The target is a bacterial YhcG N-terminal domain-containing protein.

Target sequence: MIKNEISAAGNLIQIIIQSRQNALKKVNEELIQMYWKVGEYLSTESTKVSFGDAYIDTVAEEVQNAFPGIKGFNRRGLYRMKKFYETYADDVFYVH

Starting minibinder sequence: ESQFSLLLKIMRKYFSIAKKLKFVYFLIKILKDDDDEEDDEKFEKFLEKHKNNDKALKEYITKQYQKIKDGKDEEDDIDQLELDYYYDIIQ

A model of the two together, with the target as the first chain:
């Protein structure tokens, strides 16, 4: 009886853990797609005279204002998104 | 099929260990809201030094995997995502 009750509570906890992990995994996958699109945009913008640290800081500030508390959109994050796109873009276009 | 799903397929089939590690590194740093430029510079130098040394790269990944696993909070989904990627690379 005690062993079965622990197993039943353990099973319920595992269902909750698994469901939360799956939901968070799906959210993380959508964030990665957003990072790719942002990286593509920044890569295109990098050919303009205005591009640079001041531009990136302005973008980071505007994104934070629009989405307070958003994670990943600091200066390094934006440059990493650009690098992420640029590193792998040819691999994706080639398969397309 | 989403671009992320396509990128994962390409990564698993065609990327060298170095290229896979670079993918995971930048993704995890973004997800964790990290802002340390010096870490990126050190990582890029490490990759360049070992880009053709799969043994050294696997040893690095195994060490990072164990470090995360030893310190992992069970509720940290980003740590679990990082562990999953590393496991896929080193098996």
């Amino acid at each position: 009886m005690i062993k079965n009750e622990i197993s039943a509570a353990g099973n319920l906890i595992q269902i909750i853990i698994q469901s939360r992990q799956n939901a968070l995994k799906k959210v993380n996958e959508e964030l990665i797609q957003m990072y790719w699109k942002v990286g593509e945009y920044l890569s295109t913008e990098s050919t303009k005279v205005s591009f640079g640290d001041a531009y990136i800081d302005t973008v980071a500030e505007e994104v934070q204002n629009a989405f307070p508390g958003i994670k990943g959109f600091n200066r390094r994050g934006l440059y990493r998104m650009k690098k992420f796109y640029e590193t792998y873009a040819d691999d994706v276009f080639y398969v397309h | 099929e989403s671009q992320f799903s396509l990128l994962l397929k390409i990564m698993r089939k065609y990327f060298s260990i170095a290229k896979k590690l670079k993918f995971v590194y930048f993704l995890i740093k973004i997800l964790k809201d990290d802002d340390d430029e010096e870490d990126d510079e050190k990582f890029e130098k490490f990759l360049e030094k070992h880009k053709n040394n799969d043994k050294a790269l696997k040893e690095y990944i195994t060490k990072q995997y164990q470090k995360i696993k030893d310190g992992k909070d069970e509720e940290d989904d980003i740590d679990q995502l990082e562990l999953d990627y590393y496991y896929d690379i080193i098996q």

All structures and outcomes described here are model predictions, and none has been measured by experiment.

Trial 1 makes K19A/I30K in the binder's second helix. In the starting design, which is the first parent, Lys19 forms a salt bridge with target Asp91 and contacts Tyr88, while Ile30 sits against target Tyr35, Arg80 and Met81. Computed binding goes down sharply, and the pair is dropped. The variant cannot be placed reliably on the target, so its contacts are unknown. Losing the salt bridge and putting a positive charge in a largely nonpolar site beside an arginine are both plausible causes, but the trial cannot separate them.

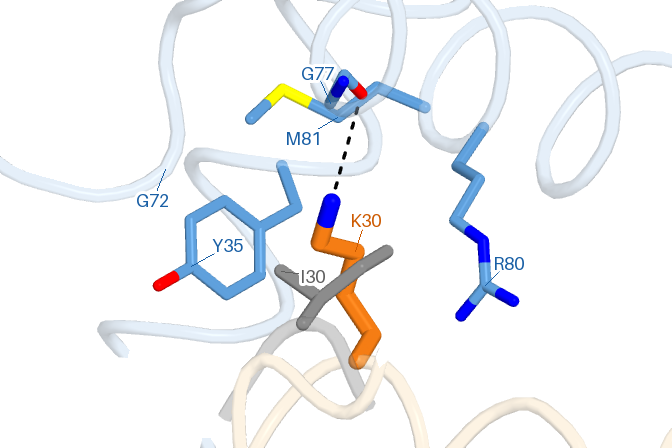
I30K beside target Tyr35, Arg80 and Met81, with the old side chain in gray, the new one in orange and target residues in blue. Throughout, dashed lines are the polar contacts of just the one model drawn; a bond that most other predictions lack is treated as absent in the text.

Trial 2 is Q3H, in the first helix, where binder Gln3 hydrogen-bonds to target Trp36. Predicted binding is unchanged, and the parent stays. His3 leans on target Val92 instead, and a hydrogen bond from binder Asp77 to target Asn28 disappears. The new packing may roughly offset what is lost.

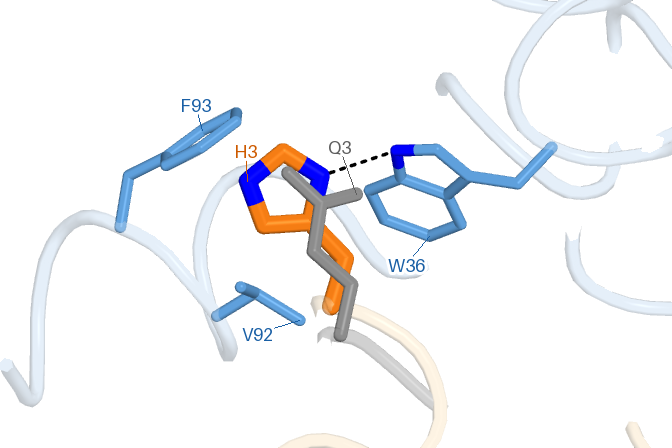
Q3H with target Trp36, Val92 and Phe93.

Trial 3 combines F4Y/I10L in the same helix. Binder Phe4 lies against target Glu29 and Ile32, and binder Ile10 against target Val95. The variant scores above the parent and replaces it. Tyr4 keeps the old neighbors and also reaches target Gln33, while Leu10 stays on Val95. Among other shifts, binder Tyr85 replaces Asp77 as the hydrogen-bond partner of target Asn28. A ring with a hydroxyl may suit this partly polar surface, though neither substitution can be credited alone.

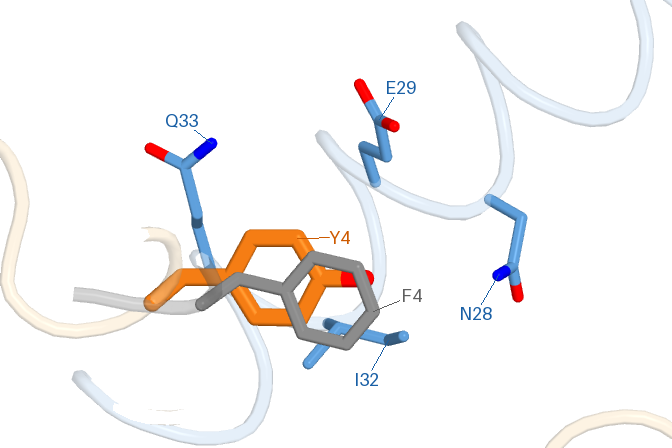
F4Y with target Asn28, Glu29, Ile32 and Gln33.

Trial 4 tests D40Q in the third helix, where binder Asp40 forms salt bridges with target Arg76 and Arg80. The substitution is predicted to be severely damaging and is discarded. Gln40 only grazes target Lys83, and several second-helix contacts go, including that of binder Phe26 with target Arg80. The arginines probably need a negative charge here, which a neutral amide cannot supply.

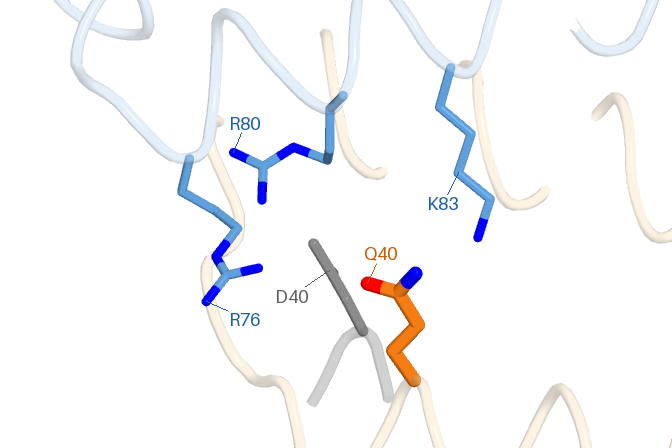
D40Q with target Arg76, Arg80 and Lys83.

In trial 5, E44D shortens an acid one turn further along, where binder Glu44 pairs with target Lys83. The variant scores level with the parent, so Glu44 stays. Asp44 makes the same salt bridge, presumably because the flexible lysine can meet an acid of either length.

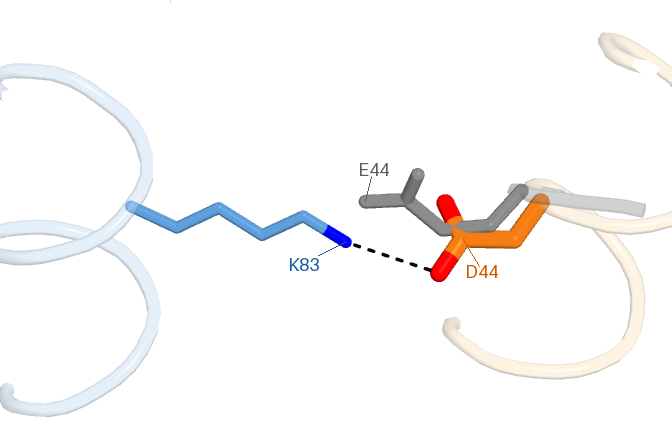
E44D with target Lys83.

Trial 6 makes D34T in the loop between the second and third helices. Binder Asp34 rests against target Arg80 in a salt bridge, and has backbone hydrogen bonds to Asn74 and Arg80. Predicted binding is greatly reduced, and the parent is kept. Thr34 has backbone hydrogen bonds to target Arg76 and Arg80 but no salt bridge, and neighboring binder Asp33 loses its contact with target Lys71 and its backbone bond to Asn74. Backbone bonding apparently cannot make up for the missing charge.

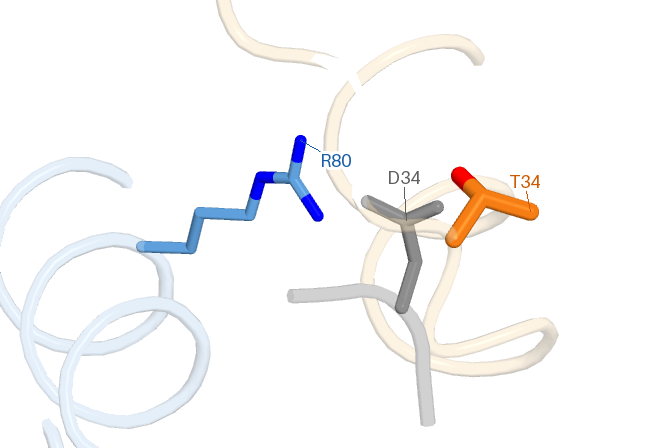
D34T with target Arg80.

Trial 7 is E37Q, early in the third helix, where binder Glu37 lies alongside target Arg76. The substitution is predicted to be tolerated, with no gain, and is not adopted. Gln37 keeps the contact. Unlike Asp40, this acid has no salt bridge in the parent, which may be why its charge is dispensable.

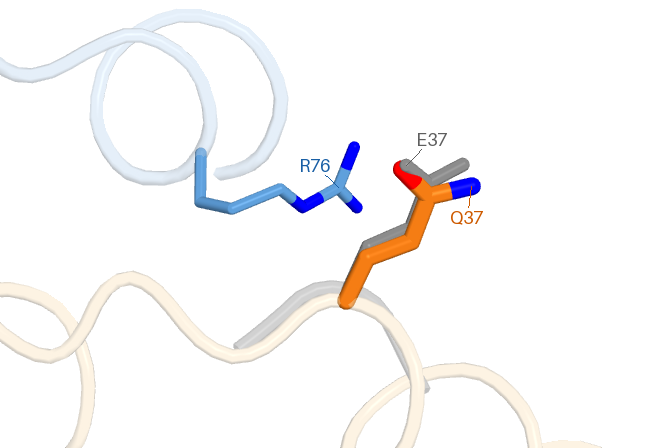
E37Q with target Arg76.

Trial 8, D34L, returns to the loop aspartate that engages target Asn74 and Arg80. The variant scores far below the parent and is set aside. Leu34 retains only a backbone hydrogen bond to Arg80, and binder Asp33 again loses its backbone bond to target Asn74. Since both a small polar residue and a larger hydrophobic one fare badly here, the likeliest cause is the loss of the carboxylate.

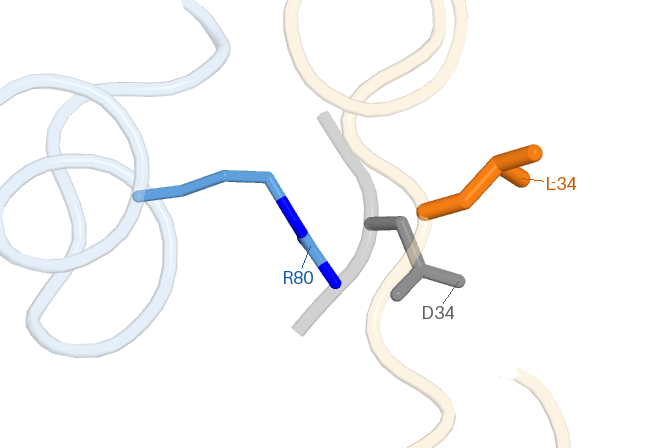
D34L with target Arg80.

Trial 9 places S2K near the binder's N-terminus, where Ser2 only brushes target Gln33. Computed binding holds steady, and the parent remains. Lys2 is just as loosely associated with Gln33, so the position seems too peripheral for an added charge to matter.

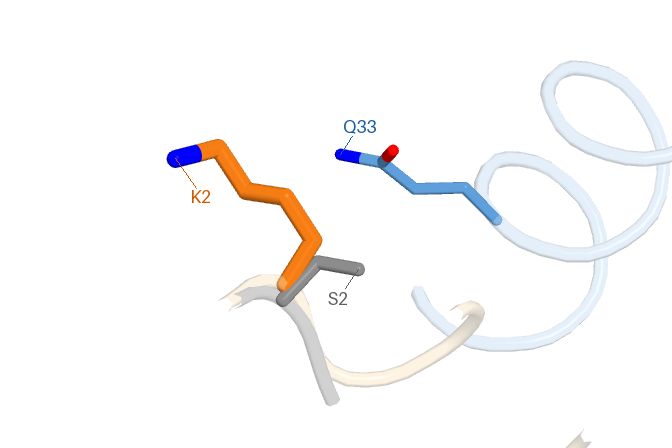
S2K with target Gln33.

Trial 10 tries L6F in the first helix, where binder Leu6 touches target Val95. Predicted binding is essentially unchanged, and Leu6 is retained. Phe6 touches the same valine and no other contact changes, suggesting that the larger ring finds no useful extra surface.

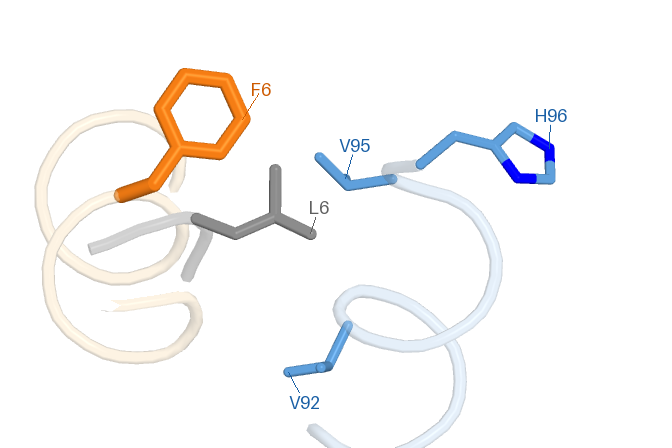
L6F with target Val92, Val95 and His96.

Trial 11 moves to the fifth helix with L81N, where binder Leu81 lies against target Asn28. The variant scores about the same as the parent and is not carried forward. Asn81 contacts target Leu24 instead. Binder Asp77 gains a salt bridge with target Lys71, while binder Tyr85 trades its hydrogen bond to Asn28 for simple packing. This flank appears to allow several comparable arrangements.

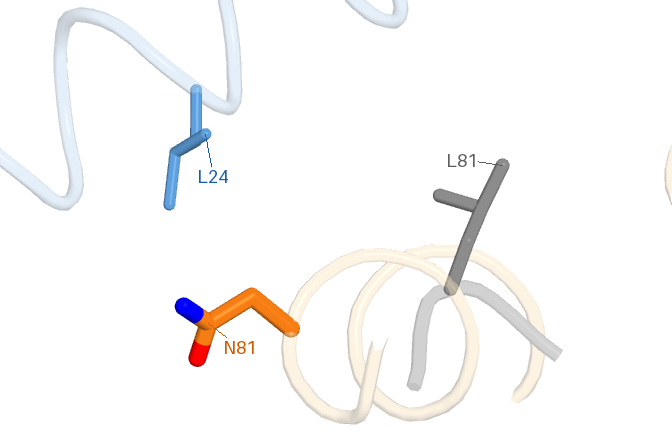
L81N with target Leu24, the old binder overlaid on the new pose.

Trial 12 is D33T, in the acidic loop. Binder Asp33 touches target Lys71, hydrogen-bonds to the backbone of Gly72, and bonds to Asn74 through both side chain and backbone. The substitution is predicted to destabilize the complex, though less than those at position 34, and is rejected. Thr33 still touches Lys71 and Gly72, but the hydrogen bonds are gone, as is the backbone bond from binder Asp34 to Asn74. Threonine's hydroxyl probably cannot reproduce the geometry with which the carboxylate accepts hydrogen bonds.

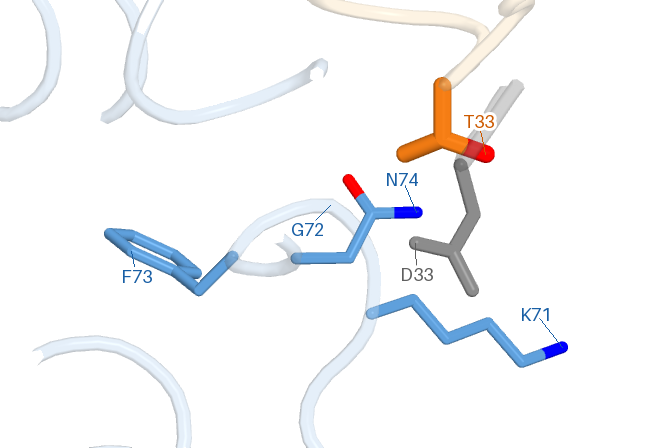
D33T with target Lys71, Gly72, Phe73 and Asn74.

Trial 13 makes F23Y in the second helix. Binder Phe23 nestles against target Phe84 and Tyr88, with a backbone hydrogen bond to the latter. Computed binding goes up, and this variant becomes the parent. Tyr23 has the same contacts, and no new hydrogen bond appears for its hydroxyl. Nearby, binder Tyr4 now reaches target Phe84 and binder Lys19 settles back against Tyr88, while binder Tyr85 loses its bond to Asn28. Subtle repacking may help, but the contacts at position 23 do not explain the gain.

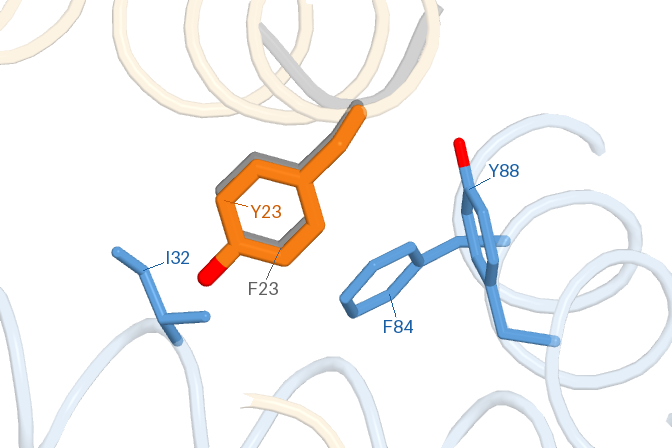
F23Y with target Ile32, Phe84 and Tyr88.

Trial 14 tests F26L, one turn along, where binder Phe26 rests on target Arg80 and Lys83. The substitution is predicted to be advantageous and joins the parent. Leu26 keeps both neighbors and adds target Phe84, while binder Lys22 gains a contact with target Lys83 and a hydrogen bond to Thr87. Leucine may fit among these long side chains more easily than a rigid ring. Reaching Phe84 is unlikely to be the whole reason, since Phe26 also does so in trial 5 without benefit.

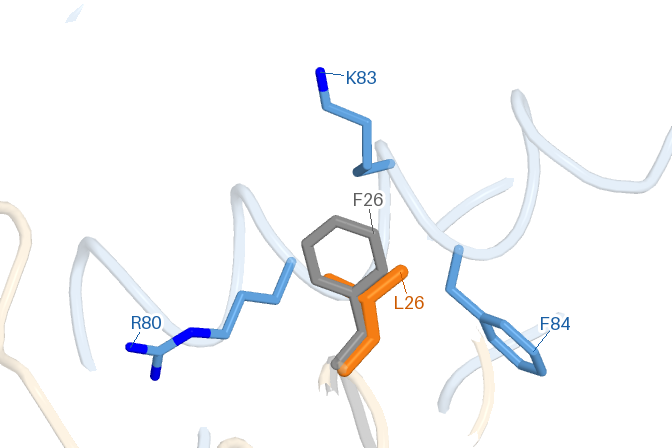
F26L with target Arg80, Lys83 and Phe84.

Trial 15 is D35H, at a binder loop residue that only skims target Asn74, Arg76 and Arg80. Computed binding stays about where it is, so Asp35 is kept. His35 meets Asn74 and hydrogen-bonds to it, while binder Asp33 loses its backbone bond to that residue, and the two changes may cancel. Salt bridges also form from binder Glu37 to target Arg76 and from binder Glu44 to target Lys83, a reminder that added contacts need not improve a prediction.

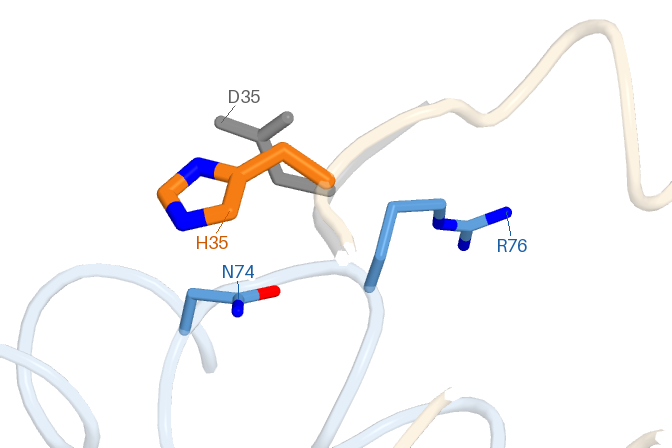
D35H with target Asn74 and Arg76.

Trial 16 makes L27V in the second helix, where binder Leu27 contacts target Ile32 and Phe84. Predicted binding is improved, and the substitution is kept. Val27 holds both contacts, and binder Leu31 now reaches target Ile32 as well. The shorter side chain may let the helix seat more closely on this hydrophobic patch.

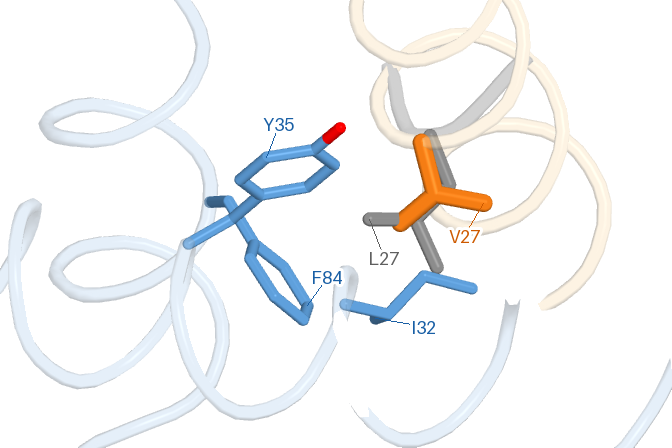
L27V with target Ile32, Tyr35 and Phe84.

The best design overall is the one from trial 16. It carries F4Y/I10L/F23Y/F26L/L27V, scores far above the start in predicted binding, and has a confidently modelled interface.

Final sequence: ESQYSLLLKLMRKYFSIAKKLKYVYLVIKILKDDDDEEDDEKFEKFLEKHKNNDKALKEYITKQYQKIKDGKDEEDDIDQLELDYYYDIIQ

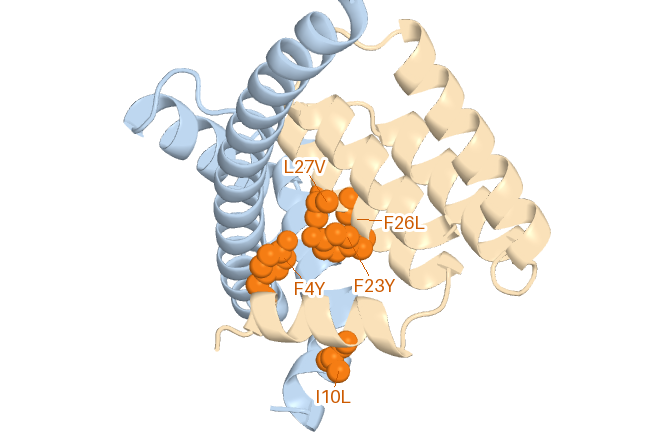
The whole final complex, with the target in pale blue, the binder in pale orange and the side chains that differ from the start as orange spheres.

The predictions favor a binder that meets the target's basic, polar region with precisely placed acids. Binder Asp34 and Asp40 should stay opposite target Arg80 and, for Asp40, Arg76, with binder Asp33 bonding to target Gly72 and Asn74. Every neutral replacement tried at these positions reduces predicted binding, most severely where a salt bridge is lost. The nearby charges at binder positions 35 and 37 can each be given up, and position 44 accepts either acid.

Against the hydrophobic surface formed by target Ile32, Tyr35, Phe84 and Tyr88, the predictions favor conservative adjustments of shape over sheer bulk: tyrosine at binder position 23, leucine at 26 and valine at 27. In the first helix, Tyr4 and Leu10 are favored as a pair. Binder Lys19 and Ile30 are best left in place, and a positive charge at 30 is best avoided, although the evidence comes only from changing both together. Binder positions 2, 3, 6 and 81 each tolerate the one substitution tried and appear to offer more freedom.